Editing a helical minibinder against a GyrI-like domain

The target, a GyrI-like small molecule binding domain-containing protein from Pseudonocardiaceae: MTTDAVPTTPHLAAADEPELVVAPATTFVSLRGSGRPGTEAFYRAKRTVRTVERALPPARRVPGAGDVVEILYRYPEGSAPVGIADFYWVNPVDDLEYRVLAQVDPATTDEELAAAADGADVELHTLPGRLVVQVLHRGPFADERRTLADLGSLAAGHGLRRVGDHHEIHLDPFTASTPQDHLRTILRDPVGR

The starting binder, 94 residues long: GVDEADRELEEYRRGLEEVLAKLASGSLSDEELRQGFELLRSFKVAFLEMWRVFESLPPEDAARLRRELNEVFDLMEEVNKRLWKLRRARKAAQ

Here is the predicted structure of the unmutated complex.
């Protein structure tokens, strides 16, 4: 496999078909949570992160990020191992641990965050530039099961496996009542040999 | 076709409901617990194959069948949660 031709992607862009790319380094306001996505706690975490991000100085906002919220998912140490395709099929989904993320300028400081947090238990979190497989998923979250199978096939075809947390980037805002047919979600997994 | 997909989905729904009933009664043997996990694995394989078939159907049929498939998947997730809880409880008692 030649990796010298692997393109770099903008953070908030993905192809409609699975692709192998280099994702850029990013910085976030982050809130940890656990349990099943789509619960009241999950939506409260999303609102908290957004509120804190908006309370930061305007210079810390990232152009184009808008209302984008991102999630990093993992299962606890000791859970049954999962790959890309079967991420949601093996372990009980209630076991998930996650970070809810809102992107901020990398110059953002812990002092600025503490001032904006107003007591919320948030922290700065960074992801490095890294090799990923990704795809733009259009439609209901339930259909991600099929999209992740395609993403896993791409990684396997390159002899790569997921080497970090499963990353979902929600390009469109949603609540529990939002119709899902038109939602856009980037499914992104860091990969390595 | 459409009729075979409907029948296969109903068979999985029925099997999952039977596992849920046995879980509720507290009567699952170790072999039945193993069989329950095998049913889940069977459904995961069937899910992907059915999804591929649905992609070739007229849009209205495909949309209905995907909705029904996802309903059976939700039932599978509830069964999976309960089977894991039972397996963990039995390991803790050993």
């Amino acid at each position: 496999m030649t990796t010298d031709a692997v393109p770099t992607t903008p953070h908030l862009a993905a192809a409609d078909e699975p692709e192998l790319v280099v994702a850029p380094a990013t910085t976030f306001v982050s809130l940890r949570g656990s349990g099943r996505p789509g619960t009241e706690a999950f939506y409260r975490a999303k609102r908290t992160v957004r509120t804190v991000e908006r309370a930061l100085p305007p210079a810390r906002r990232v152009p184009g990020a808008g209302d984008v919220v991102e999630i990093l998912y993992r299962y606890p140490e000791g859970s049954a191992p999962v790959g890309i395709a079967d991420f949601y099929w093996v372990n009980p989904v209630d076991d998930l641990e996650y970070r809810v993320l809102a992107q901020v300028d990398p110059a953002t400081t812990d002092e600025e965050l503490a001032a904006a947090a107003d007591g919320a238990d948030v922290e700065l979190h960074t992801l490095p530039g890294r090799l990923v497989v990704q795809v733009l998923h259009r439609g209901p979250f339930a259909d991600e099961r099929r999209t992740l199978a395609d993403l896993g096939s791409l990684a396997a075809g390159h002899g790569l496996r997921r080497v970090g947390d499963h990353h979902e980037i929600h390009l469109d805002p949603f609540t529990a009542s939002t119709p899902q047919d038109h939602l856009r979600t980037i499914l992104r997994d860091p990969v390595g040999r | 076709g459409v009729d075979e997909a409907d029948r296969e989905l109903e068979e999985y729904r029925r099997g999952l409901e039977e596992v849920l009933a046995k879980l509720a009664s507290g009567s699952l043997s170790d072999e039945e617990l193993r069989q329950g996990f095998e049913l889940l694995r069977s459904f995961k394989v069937a899910f992907l194959e059915m999804w591929r078939v649905f992609e070739s159907l007229p849009p209205e049929d495909a949309a209905r069948l995907r909705r029904e498939l996802n309903e059976v998947f939700d039932l599978m997730e509830e069964v999976n949660k309960r089977l894991w809880k039972l397996r963990r409880a039995r390991k803790a008692a050993q």

The site combines target loop residues (R36, A80, D86 and Y88 through P92) with helical ones (V93 through D95, A142, D143, R145, R146 and A149). The binder meets it with K44, F47, L48, W51 and E55 on helix 2, and N70, F73, D74, E77, N80, K81, W84 and R88 on helix 3.

Every structure and outcome here is a computational estimate, not a measurement. Each design is made from, and compared with, the best one so far, called the reference.

Q: What do K44H and W51Y do on helix 2?

A: Predicted affinity decreases sharply. In the reference, K44 lies against target W89 and hydrogen bonds to its backbone, while W51 rests on target D143 and R146. The edited binder cannot be placed reliably, so its contacts are unknown and neither edit can be singled out.

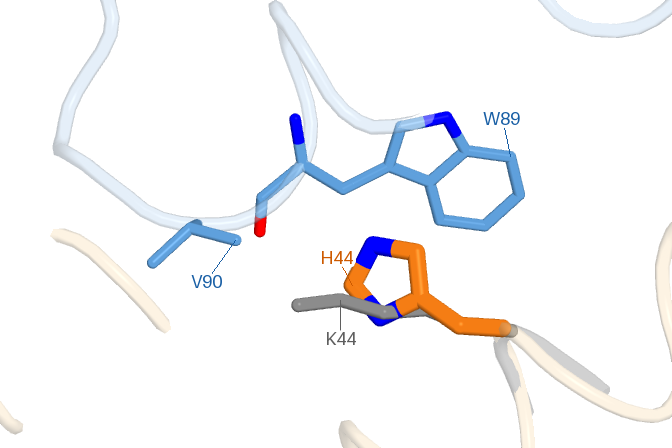
K44H overlaid on the reference pose near target W89 and V90, with the old side chain gray, the new one orange and target residues blue. Throughout, dashed lines are the polar contacts of just the one model drawn; a bond that most other predictions lack is treated as absent in the text.

Q: How does F73Y, on helix 3, fare?

A: It underperforms in silico. F73 sits against target W89 and R145, and tyrosine adds a hydroxyl that needs room and a polar partner. No dependable arrangement emerges to show whether it finds either, and the starting binder remains the reference.

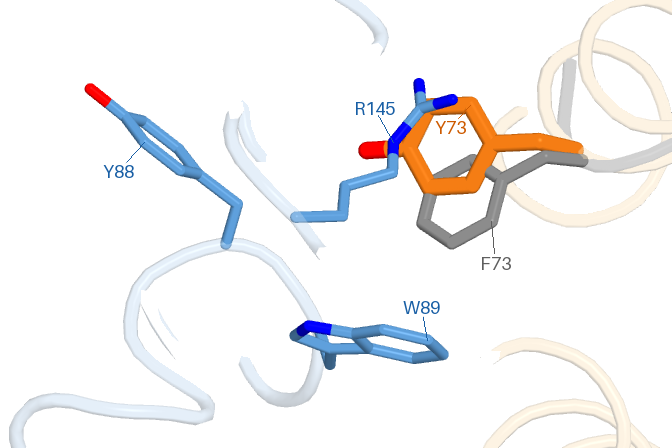
F73Y overlaid on the reference pose, with target Y88, W89 and R145.

Q: What follows from combining F47Y, W51Y and N80T?

A: The modelled interface improves, and all three edits carry forward. Y47 keeps the ring contacts with target W89 and R145 and adds a hydrogen bond to that arginine. Y51 likewise stays against target D143 and R146 while gaining a hydrogen bond to the aspartate. Tyrosine plausibly suits this charged patch by offering both a ring and a polar tip.

On helix 3, T80 gives up the asparagine's hydrogen bond to the target V90 backbone and only grazes that loop. Elsewhere, binder F43 gains contact with target W89, binder N70 loses its hydrogen bond to target D143, and binder D74 loses its salt bridge to target R145. The net gain belongs to the edits as a set.

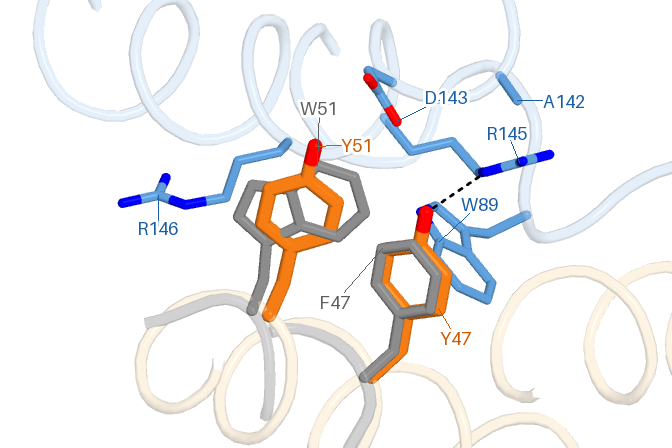
F47Y and W51Y with target W89, A142, D143, R145 and R146.

Q: What does F73Y do in this reference?

A: Predicted affinity increases greatly, and the edit is kept. Y73 preserves the ring's contacts with target W89 and R145 and adds a hydrogen bond to the target Y88 backbone. The same edit hurt the starting binder, so the intervening changes may position the ring where its hydroxyl can find a partner. An edit's value can depend on the surrounding sequence.

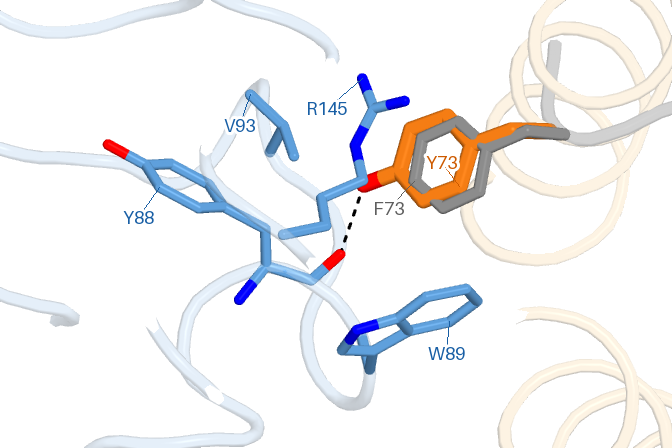
F73Y with target Y88, W89, V93 and R145.

Q: What happens with E55L, Y73D and E77I?

A: The design underperforms badly in silico. In the reference, E55 and E77 form salt bridges with target R146 and R36, respectively, and Y73 reaches the target Y88 backbone. The edits remove both glutamate charges and trade the ring for a short acid. Any of these could matter, and the prediction is too uncertain to show new contacts.

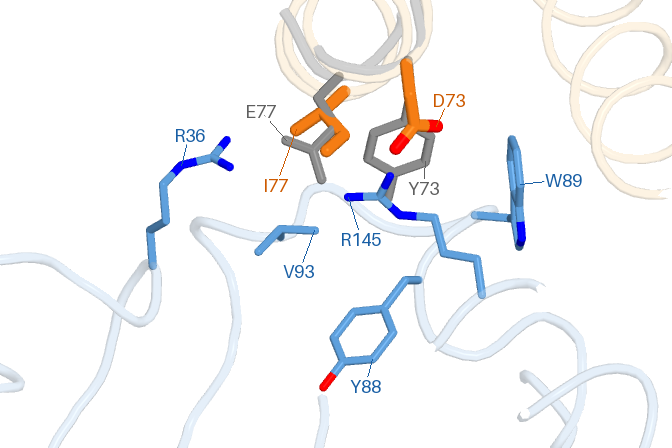
Y73D and E77I overlaid on the reference pose, with target R36, Y88, W89, V93 and R145.

Q: What about K44H alone?

A: Predicted affinity decreases steeply. K44 lies along target D86 and W89, a natural setting for a long side chain with a positive tip. Histidine is shorter, stiffer and mostly neutral, which may be why the binder no longer has a clear placement.

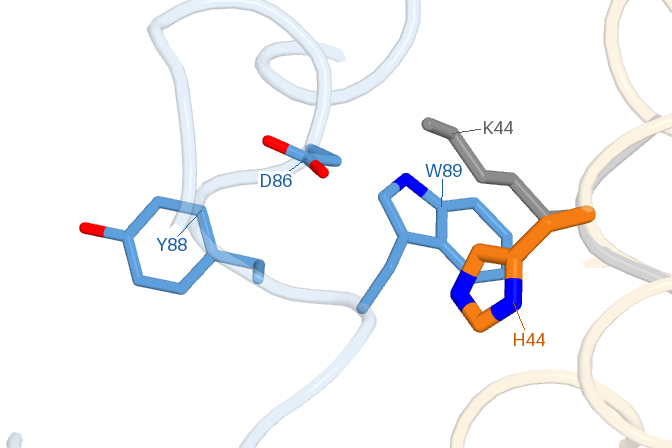
K44H overlaid on the reference pose, with target D86, Y88 and W89.

Q: How does R67K, on helix 3, compare?

A: Predicted affinity is essentially unchanged, and the reference keeps R67. Neither side chain holds a lasting contact with the target, and both are positive, so the interface probably sees little difference.

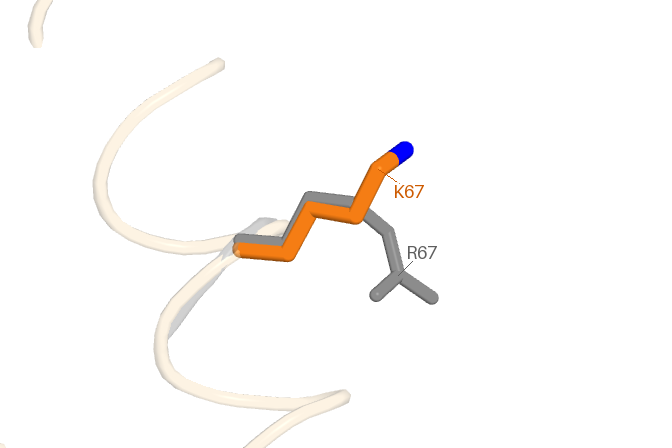
R67K, with no target residue near enough to draw.

Q: What comes of F43Y, Y47E and R88Y?

A: The modelled interface deteriorates severely. In the reference, F43 and Y47 both touch target W89, Y47 hydrogen bonds to target R145, and R88 pairs with target D95. Losing the ring at binder position 47 or the charge at 88 could be costly, but there is no trustworthy structure, and the three effects cannot be separated.

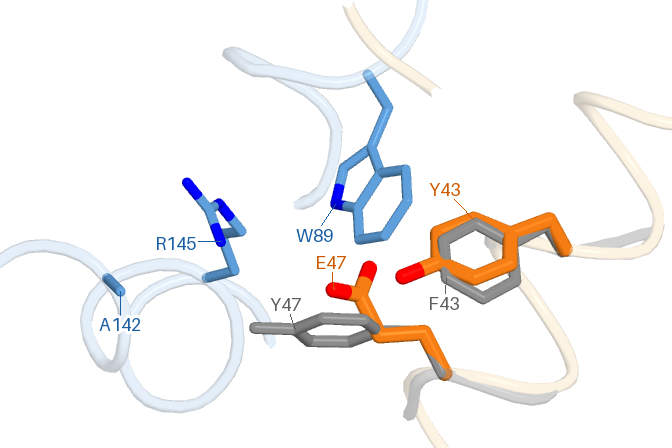
Y47E and F43Y overlaid on the reference pose, with target W89, A142 and R145.

Q: What is the effect of K44Y?

A: It underperforms by a wide margin in silico. A bulky neutral ring replaces the flexible lysine beside target D86 and W89, and the binder's position becomes uncertain. As with histidine, a ring seems a poor substitute for reach and positive charge.

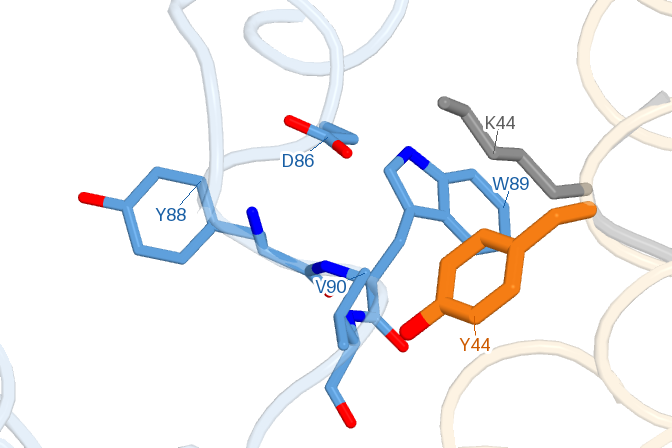
K44Y overlaid on the reference pose, with target D86, Y88, W89 and V90.

Q: How do K81R and R88I fare together?

A: Predicted affinity decreases strongly. On helix 3, K81 and R88 form salt bridges with target D94 and D95, respectively. Arginine keeps the first charge in a different shape, while isoleucine removes the second. The lost charge is a plausible cause, though neither edit is tested alone and the new contacts are unresolved.

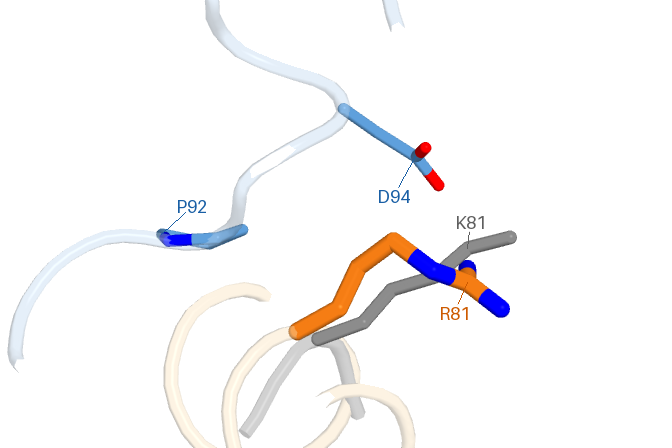
K81R overlaid on the reference pose, with target P92 and D94.

Q: What results from K44Q with R66N?

A: The modelled interface deteriorates greatly, leaving no reliable placement. R66 only brushes target D143, whereas K44 lies against target D86 and W89. Glutamine is flexible and polar but uncharged, so the result fits a need for lysine's charge, although R66N may contribute.

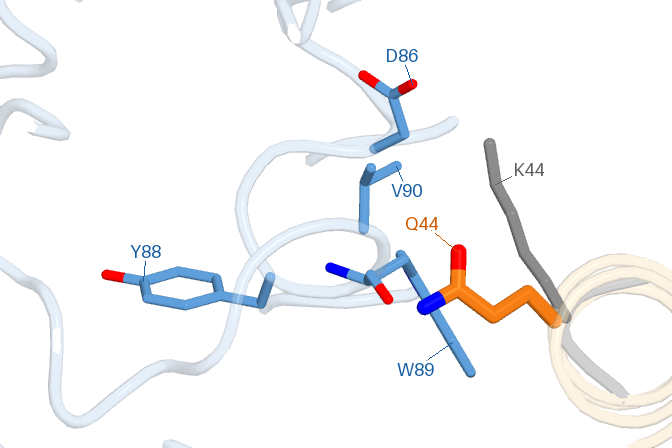
K44Q overlaid on the reference pose, with target D86, Y88, W89 and V90.

Q: What does E77L do by itself?

A: Predicted affinity decreases sharply. E77 forms a salt bridge with target R36 and rests against target V93. Leucine could in principle suit the valine, but it offers nothing to nearby polar groups. With no settled structure, a need for polarity here is an inference.

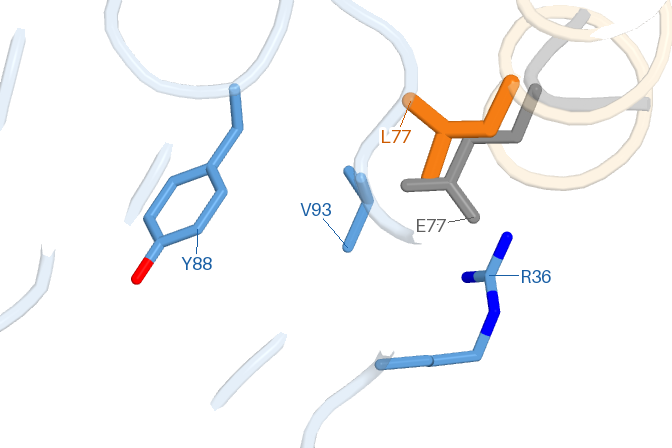
E77L overlaid on the reference pose, with target R36, Y88 and V93.

Q: How does a design with K44S, E55L and E77Y compare?

A: It underperforms heavily in silico and cannot be positioned with confidence. Serine lacks the lysine's reach toward target D86 and W89, and the other edits remove the acids paired with target R146 and R36. Binder positions 44 and 77 are each sensitive alone, so this says little about E55L.

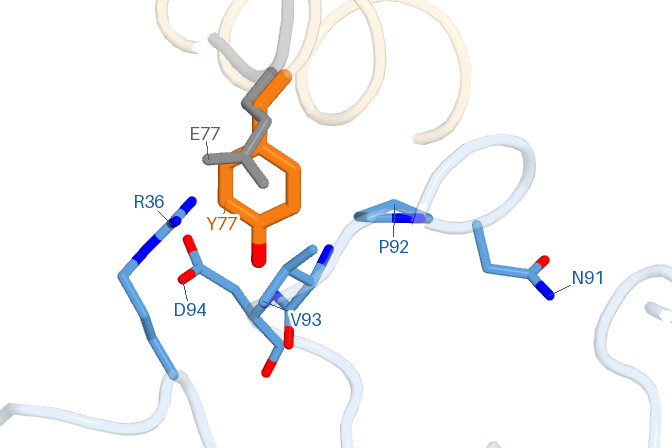
E77Y overlaid on the reference pose, with target R36, N91, P92, V93 and D94.

Q: What happens with E77Q and K91A?

A: The design outperforms the reference in silico, and both edits carry forward. Q77 stays against target V93 and exchanges the salt bridge to target R36 for a hydrogen bond to the valine's backbone. Unlike a carboxylate, an amide can donate hydrogen bonds as well as accept them, which may suit this spot.

Binder K81 also gains contact with target P92, while binder K44 loses its close packing with target D86 but is salt-bridged to it. Binder position 91 has no persistent contact before or after. That makes E77Q the likelier contributor, though no design isolates it.

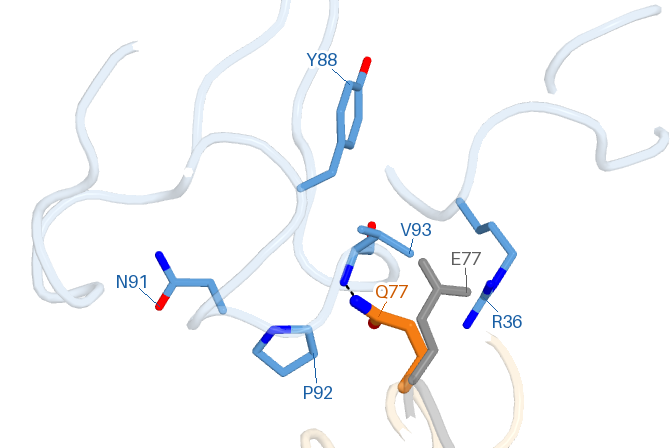
E77Q with target R36, Y88, N91, P92 and V93.

Q: What is the effect of Y73D alone?

A: The modelled interface deteriorates severely. D73 forms a salt bridge with target R145, but gives up the ring's contacts with target W89 and R145 and the hydrogen bond to the target Y88 backbone. Binder Y47 and N70 also lose their hydrogen bonds to target R145, and binder K44 loses its salt bridge to target D86. A new charge pair apparently cannot replace a ring that supports its neighbors.

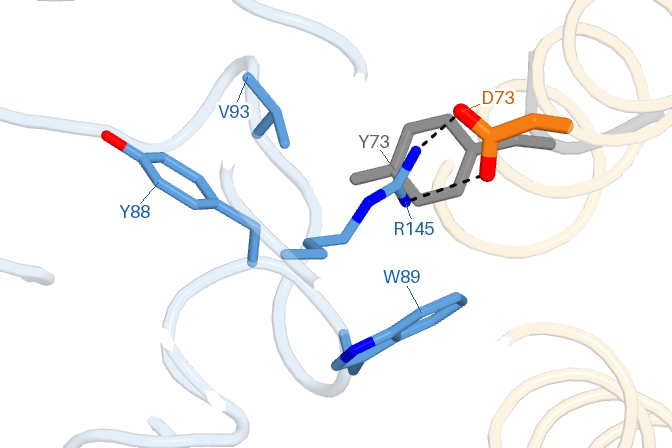
Y73D with target Y88, W89, V93 and R145.

The best design overall carries F47Y, W51Y, F73Y, E77Q, N80T and K91A. It far outperforms the start in silico, and its interface is predicted with confidence.

Its sequence: GVDEADRELEEYRRGLEEVLAKLASGSLSDEELRQGFELLRSFKVAYLEMYRVFESLPPEDAARLRRELNEVYDLMQEVTKRLWKLRRARAAAQ

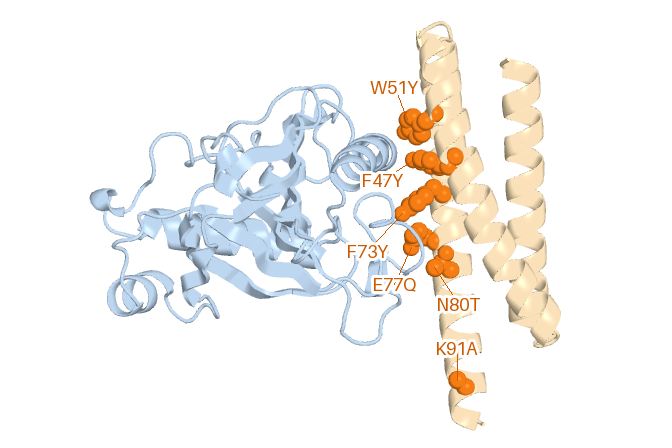
The whole final complex, with the target pale blue, the binder pale orange and side chains that differ from the start as orange spheres.

The predictions favor an aromatic core around target W89 and R145. Tyrosines at binder positions 47 and 73 contact both and add hydrogen bonds, though Y73 helps only once F47Y, W51Y and N80T are present. Binder F43 and M76 flank the tryptophan, and binder N70 hydrogen bonds to the arginine. Nearby, binder Y51 engages target D143 and R146, and binder L48 covers target A149.

Around that core, the predictions favor lysine at binder position 44, facing target D86, and glutamine or glutamate at 77, beside target V93. Binder T80, K81 and W84 gather around target P92, with the lysine pairing with target D94 and the tryptophan bonding to the target V90 backbone. The edits to avoid, on these estimates, are histidine or tyrosine at binder position 44, aspartate at 73 and leucine at 77. Removing the binder's ring at 47 or its charge at 88 also looks risky, though that evidence comes only from combined edits.